User: The target is a putative endonuclease from Alicyclobacillus.

Target sequence: MTATRKELGSLGESFVSTYLERCLGWRVIERNWRVRYGELDLLAENACELVAVEVKTRSFPVPGDPIEALRPVQIGRLVAALTAYAADTARWPVVALDVVAVTWRDGLVVGFRHERVYPV

Starting minibinder: GKVEVGFWFEDEEMYKLFKRLKNAKSKKEAKKILSEAIEYAKENVEKFGESFIKDLEKVRDGKVEEKESKNYMPLPNAAGDIIFIPKLPYKGQQ

Modelled complex:
């Protein structure tokens, strides 16, 4: 059975959550975090940063550059939401926004790309 | 922001090896498959590089330190363990 786009997206978010926790040592705080202006796929923290992580999933073979950039309006709205969230606890001096693009082949992650998109 | 990229899907033999590694049901089986992947990578050092081979050896030998884990990606296997797989630089990005 071929995975649906919904199932592939959920698998991508699960892979990224594992990567952040087990490879980077970050702590995943929220999944599918909804705010007035949008939704974040994952919200995580490390020692000094609160990081929103947007997950993009694709199936192999990919027809070119797999990473779609976030638009400036989206970045501004997400950063504002992160800043407000961080202000409630005063735990994080830095807020950041990352994108992780995951490439799947037959149930296996065969590649990924992790990019910090804010701050630049 | 700097971009870090990990790709290994362009090599069919390494893909088959990692697919077998995902399905490994014991640490002994995983080590055997990792040894096969290491030998294959050594026969193809221009493609994979010395660093990738060295990192695969660390994984097989249980010598990946916690501070190094950010250089890897996770591969959960059938036994419920997580095997760390070294990132491979994307050849199209120089």
């Amino acid at each position: 059975m071929t995975a649906t786009r919904k199932e592939l997206g959920s698998l991508g978010e699960s892979f990224v959550s594992t990567y952040l926790e087990r490879c980077l040592g970050w702590r995943v705080i929220e999944r599918n975090w909804r705010v007035r202006y949008g939704e974040l796929d994952l919200l995580a923290e490390n020692a000094c940063e609160l990081v929103a992580v947007e997950v993009k999933t694709r199936s192999f073979p990919v027809p070119g550059d797999p990473i779609e950039a976030l638009r400036p309006v989206q970045i501004g709205r997400l950063v504002a939401a992160l800043t407000a969230y961080a202000a409630d606890t005063a735990r994080w001096p830095v807020v950041a926004l990352d994108v992780v693009a995951v490439t799947w082949r037959d149930g296996l992650v065969v590649g990924f790309r992790h990019e910090r998109v804010y701050p630049v | 922001g700097k971009v870090e990229v990990g790709f290994w899907f362009e090599d069919e033999e390494m893909y088959k090896l990692f697919k077998r590694l995902k399905n490994a049901k014991s640490k002994k089986e995983a080590k055997k498959i990792l040894s096969e992947a290491i030998e294959y990578a050594k026969e193809n050092v221009e493609k994979f590089g010395e660093s990738f081979i060295k990192d695969l050896e660390k994984v097989r030998d249980g010598k990946v330190e916690e501070k190094e884990s950010k250089n890897y990606m996770p591969l959960p296997n059938a036994a419920g363990d997580i095997i760390f797989i070294p990132k491979l630089p994307y050849k199209g990005q120089q």

Model: None of these binders has been made or tested; their structures and binding effects are all predictions.

User: With the starting design as the reference, does mutating the binder's Phe18 to Lys give a design that outperforms it?

Model: No, it is predicted to bind far worse. Phe18, in the first helix, only grazes the target's Leu108, yet with lysine the binder has no reliable placement. So slight a contact hardly explains the loss; the ring may help support the binder's own fold.

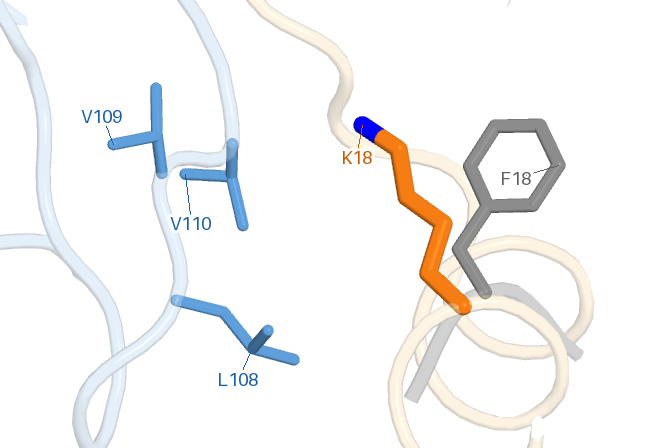
Phe18 to Lys, with the old side chain gray, the new one orange, and the target's Leu108, Val109 and Val110 blue. Each close-up shows one of several predicted models, with close polar atoms joined by dashes; the discussion ignores those that don't recur across predictions.

User: How does Glu12 to Trp change affinity?

Model: It is expected to lower it sharply. Glu12, in the same helix, forms a salt bridge with the target's Arg105. Tryptophan replaces the negative charge with a bulky ring, and either change could be why no convincing complex emerges.

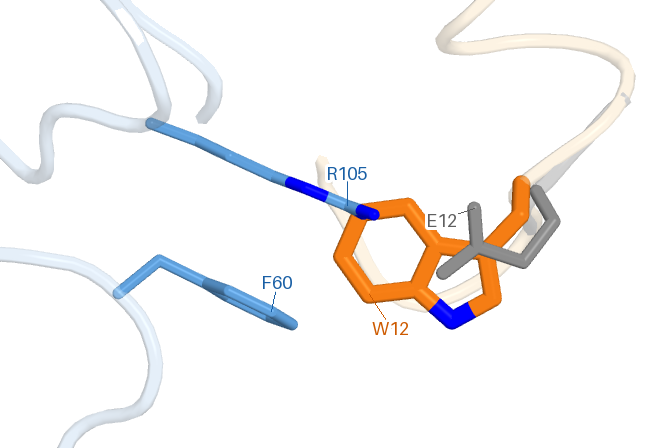
Glu12 to Trp, overlaid on the reference pose, with the target's Phe60 and Arg105.

User: In the model, does Gly6 to Ala tighten or loosen the complex?

Model: It tightens the modelled complex, and this design becomes the reference. Position 6, in the first strand, only brushes the target's Phe112 with either residue, so contacts don't explain the gain. Alanine is less flexible than glycine and may steady the strand.

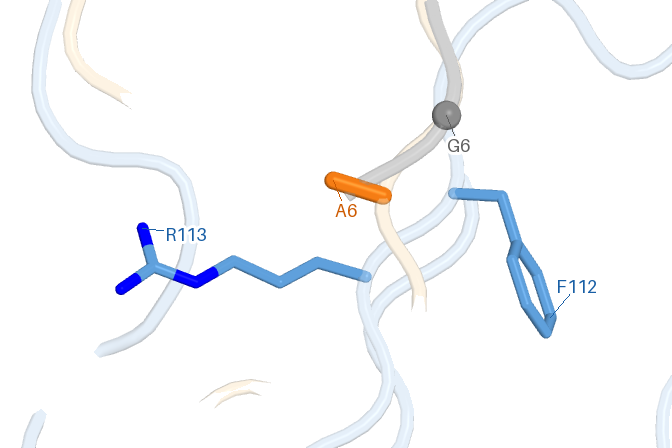
Gly6 to Ala, with the target's Phe112 and Arg113.

User: Is Tyr15 to Glu likely to harm binding?

Model: Yes, the predicted harm is large. From the first helix, Tyr15 rests against the target's Arg105, Leu108 and Val110 and hydrogen bonds to Asp106. With glutamate, no dependable binding arrangement appears. A carboxylate is probably a poor substitute for an aromatic ring over this partly hydrophobic patch.

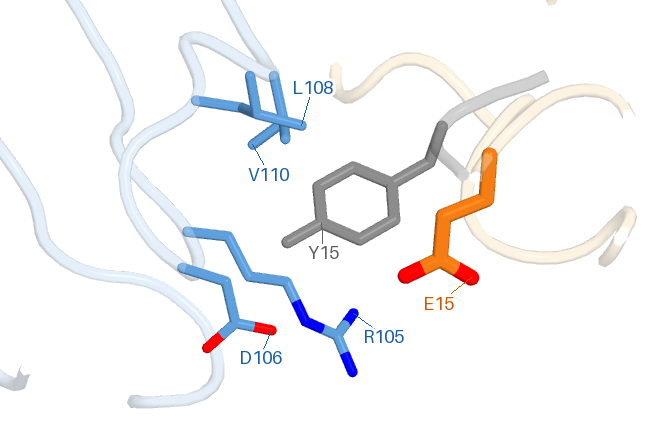
Tyr15 to Glu, with the target's Arg105, Asp106, Leu108 and Val110.

User: Does the Gly1 to Arg design outperform the reference?

Model: No, they are predicted to bind alike, so glycine stays. At the binder's N terminus, it lightly touches the target's Glu115 and Arg116. Arginine only skims Arg116 and forms no salt bridge with Glu115. The binder's Trp8 gains a backbone hydrogen bond with the target's Val110, without evident benefit.

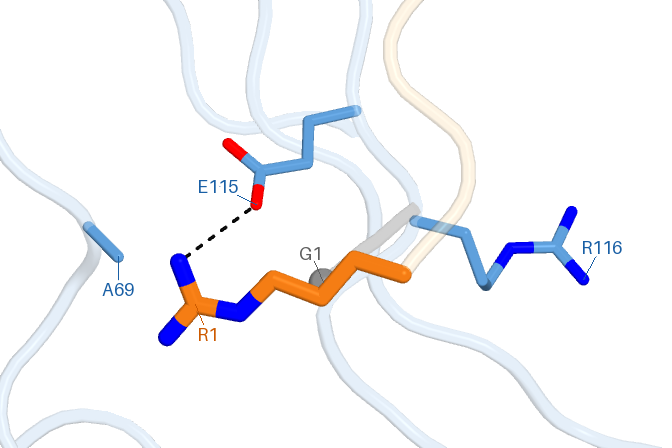
Gly1 to Arg, with the target's Ala69, Glu115 and Arg116.

User: What does Lys87 to Met do to affinity?

Model: Predicted affinity is about the same, and lysine is kept. Neither side chain makes a lasting target contact from this loop, which may be why the charge matters little. The binder's Val3 loses its packing against the target's Arg113 at no apparent cost.

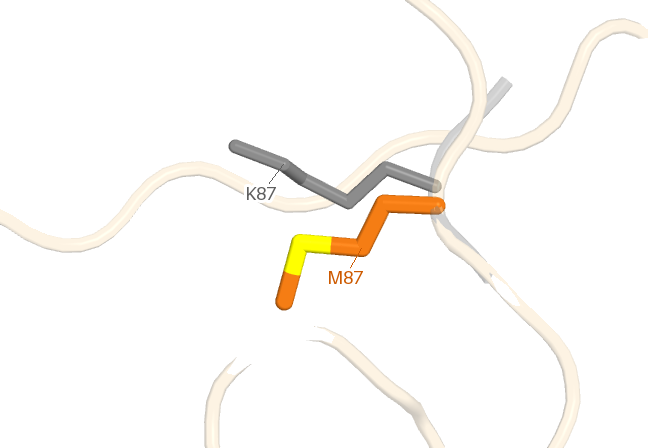
Lys87 to Met, with no target residue near enough to be drawn.

User: Does Val5 to Pro tighten or loosen the modelled complex?

Model: It loosens it in the model. Val5, in the first strand, sits against the target's Phe112. Proline holds no steady contact, and the binder's Val3 comes away from the target's Arg113. Proline lacks an amide hydrogen and constrains the backbone, so it probably disturbs this strand's pairing with the target.

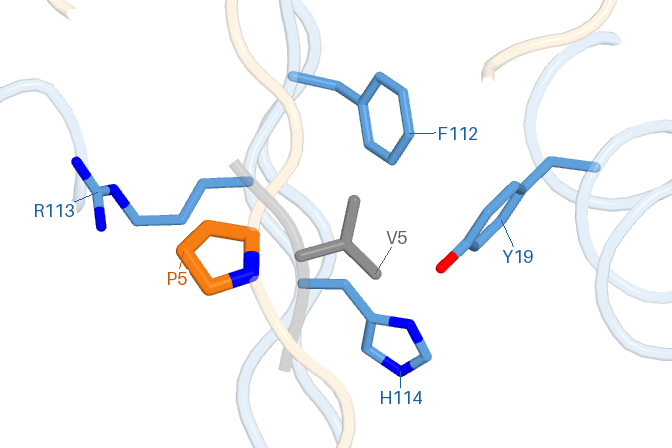
Val5 to Pro, with the target's Tyr19, Phe112, Arg113 and His114.

User: Is Ser69 to Leu likely to be harmful?

Model: No, it is predicted to help, and this design is the new reference. The loop serine touches the target's Cys23 and hydrogen bonds to its backbone. Leucine gives up the bond but keeps the packing, while the binder's Pro74 loses contact with Cys23. A larger nonpolar side chain may suit this end of the target's helix, though the contacts alone don't show why.

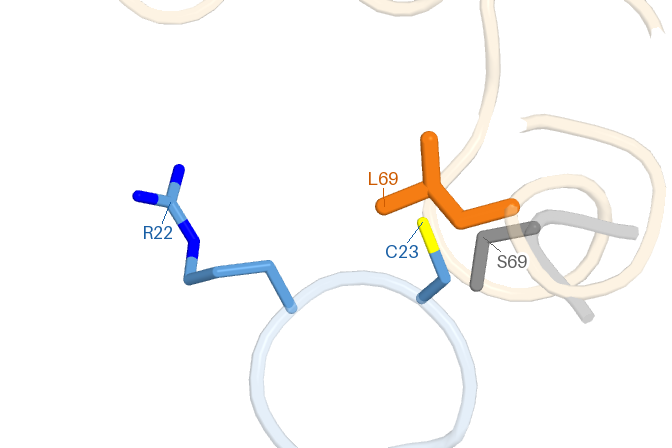
Ser69 to Leu, with the target's Arg22 and Cys23.

User: Does the Ala6 to Asp design bind better than that reference?

Model: No, predicted binding is similar, so alanine stays. In the current reference, Ala6 lies against the target's Phe112 and shares a backbone hydrogen bond with it. Aspartate merely grazes Gly111 and Phe112, but a new hydrogen bond from the binder's Lys22 to the backbone of the target's Gly107 may compensate.

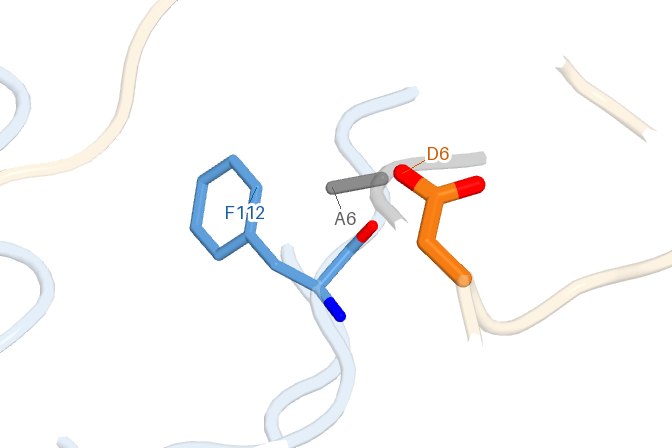
Ala6 to Asp, with the target's Phe112.

User: How do Val3 to Lys, Phe18 to Asp and Lys19 to Ile together change affinity?

Model: They are predicted to lower it greatly. In the reference, Val3 in the first strand meets the target's Arg113. In the first helix, Phe18 brushes the target's Leu108, while Lys19 leans on that leucine and hydrogen bonds to the backbone of the target's Asp106. The mutant cannot be placed reliably. A charge at position 18 is suspect, given the lysine result, but no single mutation can be blamed.

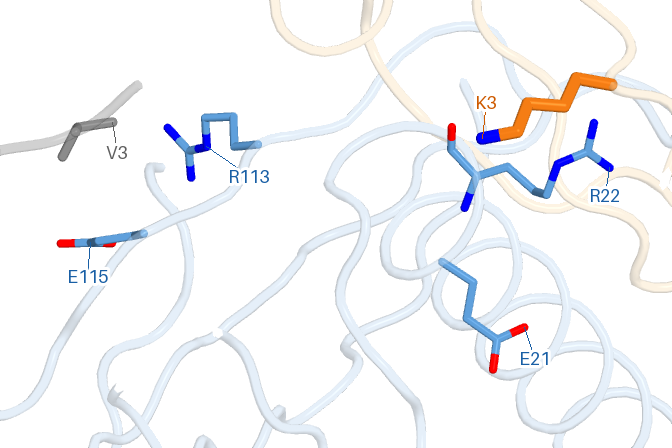
Val3 to Lys, overlaid on the reference pose, with the target's Glu21, Arg22, Arg113 and Glu115.

User: Does Glu4 to Thr make the complex tighter or looser?

Model: Neither; the modelled complex is about as tight, and the reference stands. Glu4, in the first strand, makes a backbone hydrogen bond with the target's His114, whereas threonine only skims Arg113 and His114. The binder's Val5 gains packing against the target's Phe112, perhaps offsetting that loss.

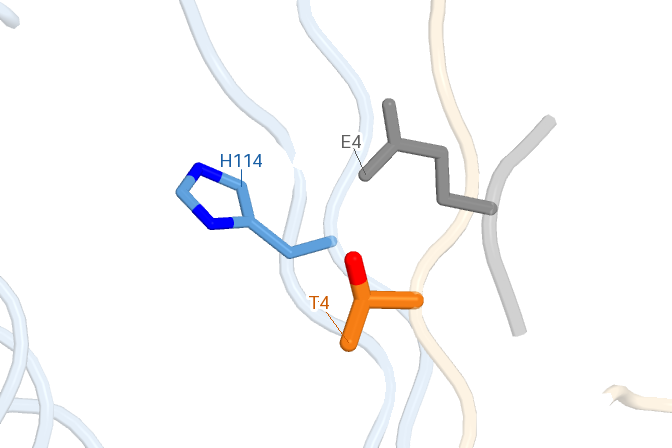
Glu4 to Thr, with the target's His114.

User: Is combining Ala6 to Trp, Phe7 to Ile and Pro74 to Met likely to hurt binding?

Model: Yes, predicted binding is weaker. Trp6 lies against the target's Val110 and Phe112 but lacks alanine's backbone bond to Phe112. Its neighbour Ile7 grazes the target's Val110, where phenylalanine also brushes Gly111. In the second strand, Met74 keeps proline's contacts with the target's Phe15, Thr18 and Tyr19 and adds Cys23.

Elsewhere, the binder's Lys19 and Lys70 lose their hydrogen bonds to the target's Asp106 and Cys23, respectively, and its Met73 leaves the target's Phe15. The added bulk may shift the binder, though the mutations' effects cannot be separated.

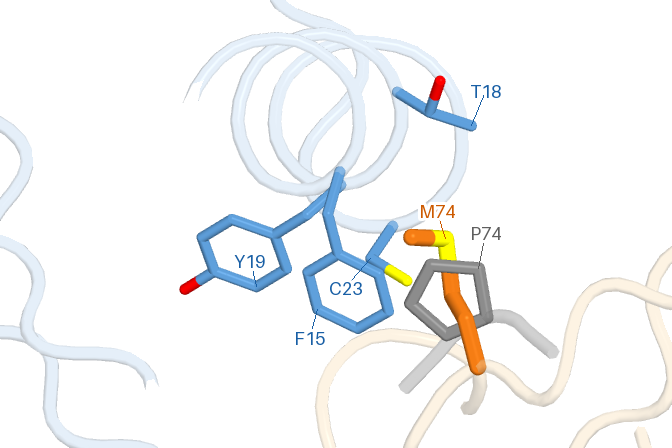
Pro74 to Met, with the target's Phe15, Thr18, Tyr19 and Cys23.

User: Does the Phe18 to His design outperform the reference?

Model: No, the two perform alike in the predictions, and phenylalanine remains. Histidine keeps the light touch on the target's Leu108 and also brushes Val109. Set beside the designs carrying lysine or aspartate here, this suggests that a flat, mostly uncharged ring suits the position.

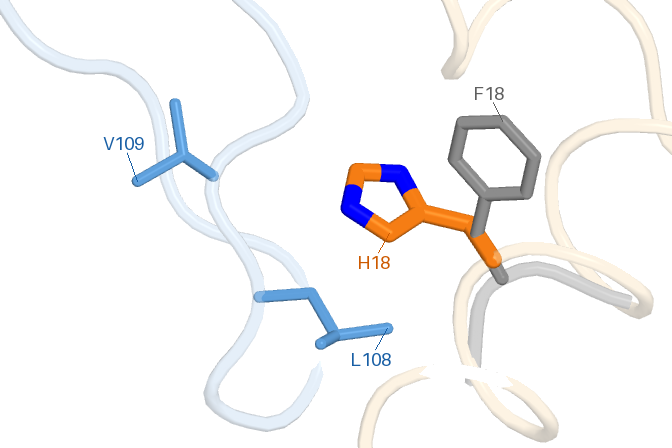
Phe18 to His, with the target's Leu108 and Val109.

User: How does Tyr15 to Asp affect affinity?

Model: Computed affinity falls steeply. Tyrosine covers the target's Arg105, Leu108 and Val110, and hydrogen bonds to Asp106 and the Arg105 backbone. Aspartate, like glutamate, leaves the binder without a trustworthy bound position. An acid near the target's arginine apparently cannot replace the ring's packing.

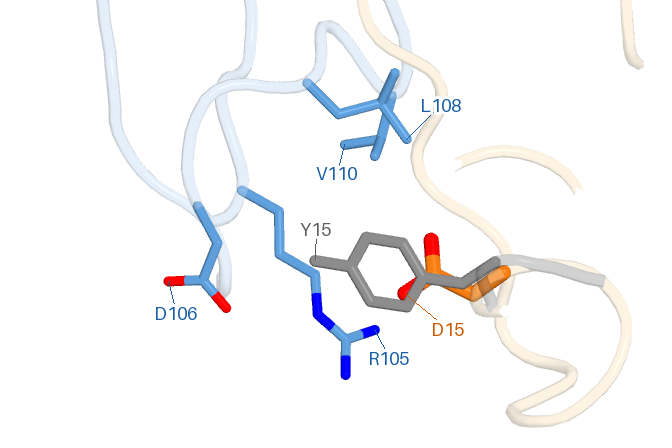
Tyr15 to Asp, overlaid on the reference pose, with the target's Arg105, Asp106, Leu108 and Val110.

User: Do Glu4 to Leu, Ala6 to Gly and Phe9 to Leu together tighten or loosen the complex?

Model: They tighten the modelled complex, and all three pass into the reference. Along the first strand, Leu4 keeps the backbone bond with the target's His114 and adds packing against it. Gly6 gives up alanine's bond and packing with the target's Phe112, only grazing it and Arg113. Leu9 preserves both the backbone bond and the packing with the target's Val110.

The binder's Val5 now meets the target's Tyr19 and Phe112 and forms a backbone bond with His114, while the binder's Met73 leaves the target's Phe15. Closer pairing around positions 4 and 5 may outweigh the losses, but no mutation earns the credit alone.

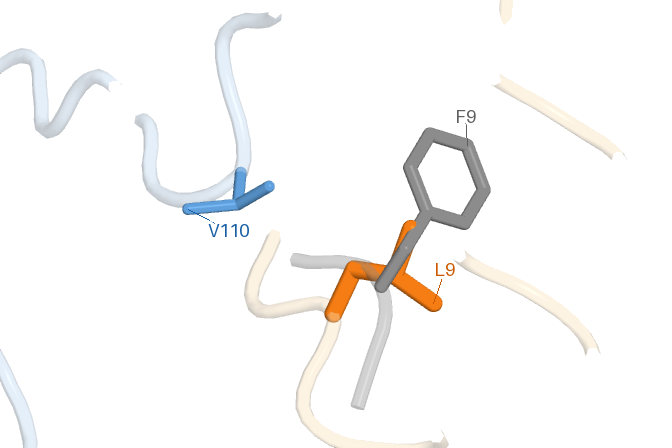
Phe9 to Leu, with the target's Val110.

User: Is Pro74 to Phe likely to damage binding?

Model: Yes, the predicted damage is severe. Proline nestles against Phe15, Thr18, Tyr19 and Cys23 on the target's helix, and phenylalanine keeps all but Cys23. The binder's Met73 regains the target's Phe15, but its Leu69 loses the target's Cys23, and its Lys19 loses the target's Asp106 and Leu108. The large ring may wedge other parts of the interface apart.

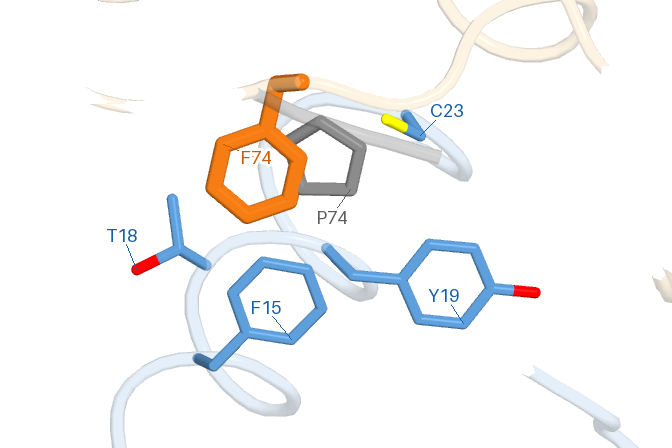
Pro74 to Phe, with the target's Phe15, Thr18, Tyr19 and Cys23.

User: Does the Tyr72 to Val design beat the reference at binding?

Model: No, it is predicted to fall far short. Tyr72, in the second strand, skims the target's Tyr19 and Cys23, and valine skims only Cys23. The binder's Met73 loses the target's Val109, while its Phe7 gains the target's Phe112. These small shifts don't explain so large a drop; tyrosine may help hold this strand in place.

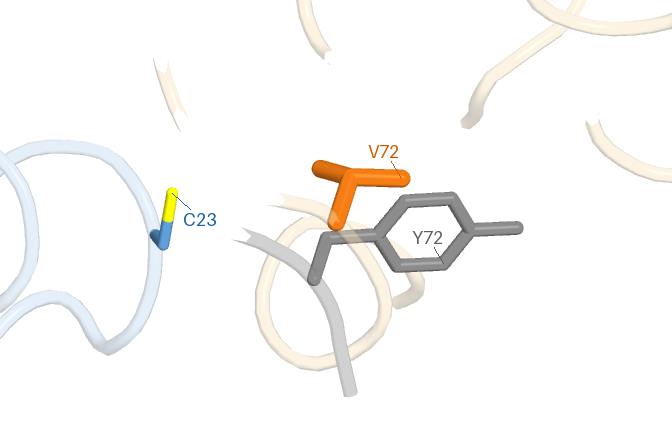
Tyr72 to Val, with the target's Cys23.

User: What happens to affinity with Trp8 to Val, Tyr15 to Val and Ile82 to Glu?

Model: It is expected to fall, so the reference stays. Trp8, in the first strand, spans the target's Gly64, Pro66, Thr103 and Gly111, whereas valine reaches only Val62. The binder's Val15 keeps the target's Arg105 but loses Leu108 and Val110. In the third strand, Glu82 trades packing against the target's Arg22 for a salt bridge with it.

The binder's Val3, Leu4 and Phe7 gain packing with the target's Glu115, Arg116 and Phe112, respectively, while its Gly1, Val5 and Lys19 lose contacts with the target's Glu115, Tyr19 and Asp106. Shrinking the aromatic side chains plausibly costs more than the salt bridge returns, though no mutation is isolated here.

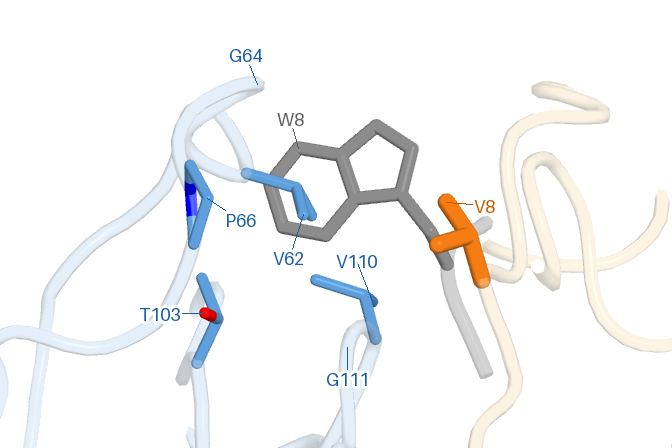
Trp8 to Val, with the target's Val62, Gly64, Pro66, Thr103, Val110 and Gly111.

User: Which design is best overall?

Model: The one carrying Glu4 to Leu, Phe9 to Leu and Ser69 to Leu, with position 6 back at its original glycine. It is predicted to bind far better than the start, and its interface is modelled with confidence.

Final sequence: GKVLVGFWLEDEEMYKLFKRLKNAKSKKEAKKILSEAIEYAKENVEKFGESFIKDLEKVRDGKVEEKELKNYMPLPNAAGDIIFIPKLPYKGQQ

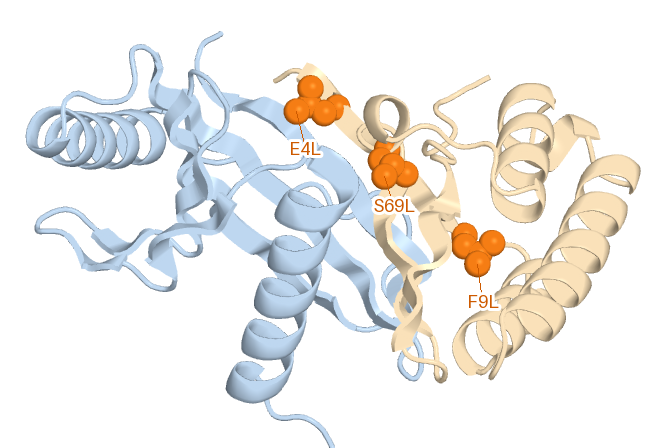
The whole final complex, with the target pale blue, the binder pale orange, and side chains that differ from the start as orange spheres.

User: What does this target want from a binder?

Model: The predictions favor a first strand that pairs backbone to backbone with the target's Val110 to Arg116 and carries mostly nonpolar side chains, such as Leu4, Val5, Phe7, Trp8 and Leu9. In the binder's first helix, they favor an acidic Glu12 facing the target's Arg105, an aromatic Tyr15 over the target's Leu108 and Val110, and a ring at position 18. Against the target's helix, they favor a compact Pro74, with Tyr72 nearby and a nonpolar Leu69 on the target's Cys23.

Binder positions 1, 4, 6 and 87 appear more tolerant of change. The predictions argue against proline at position 5, tryptophan at 12, acids at 15, charges at 18, valine at 72 and extra bulk at 74.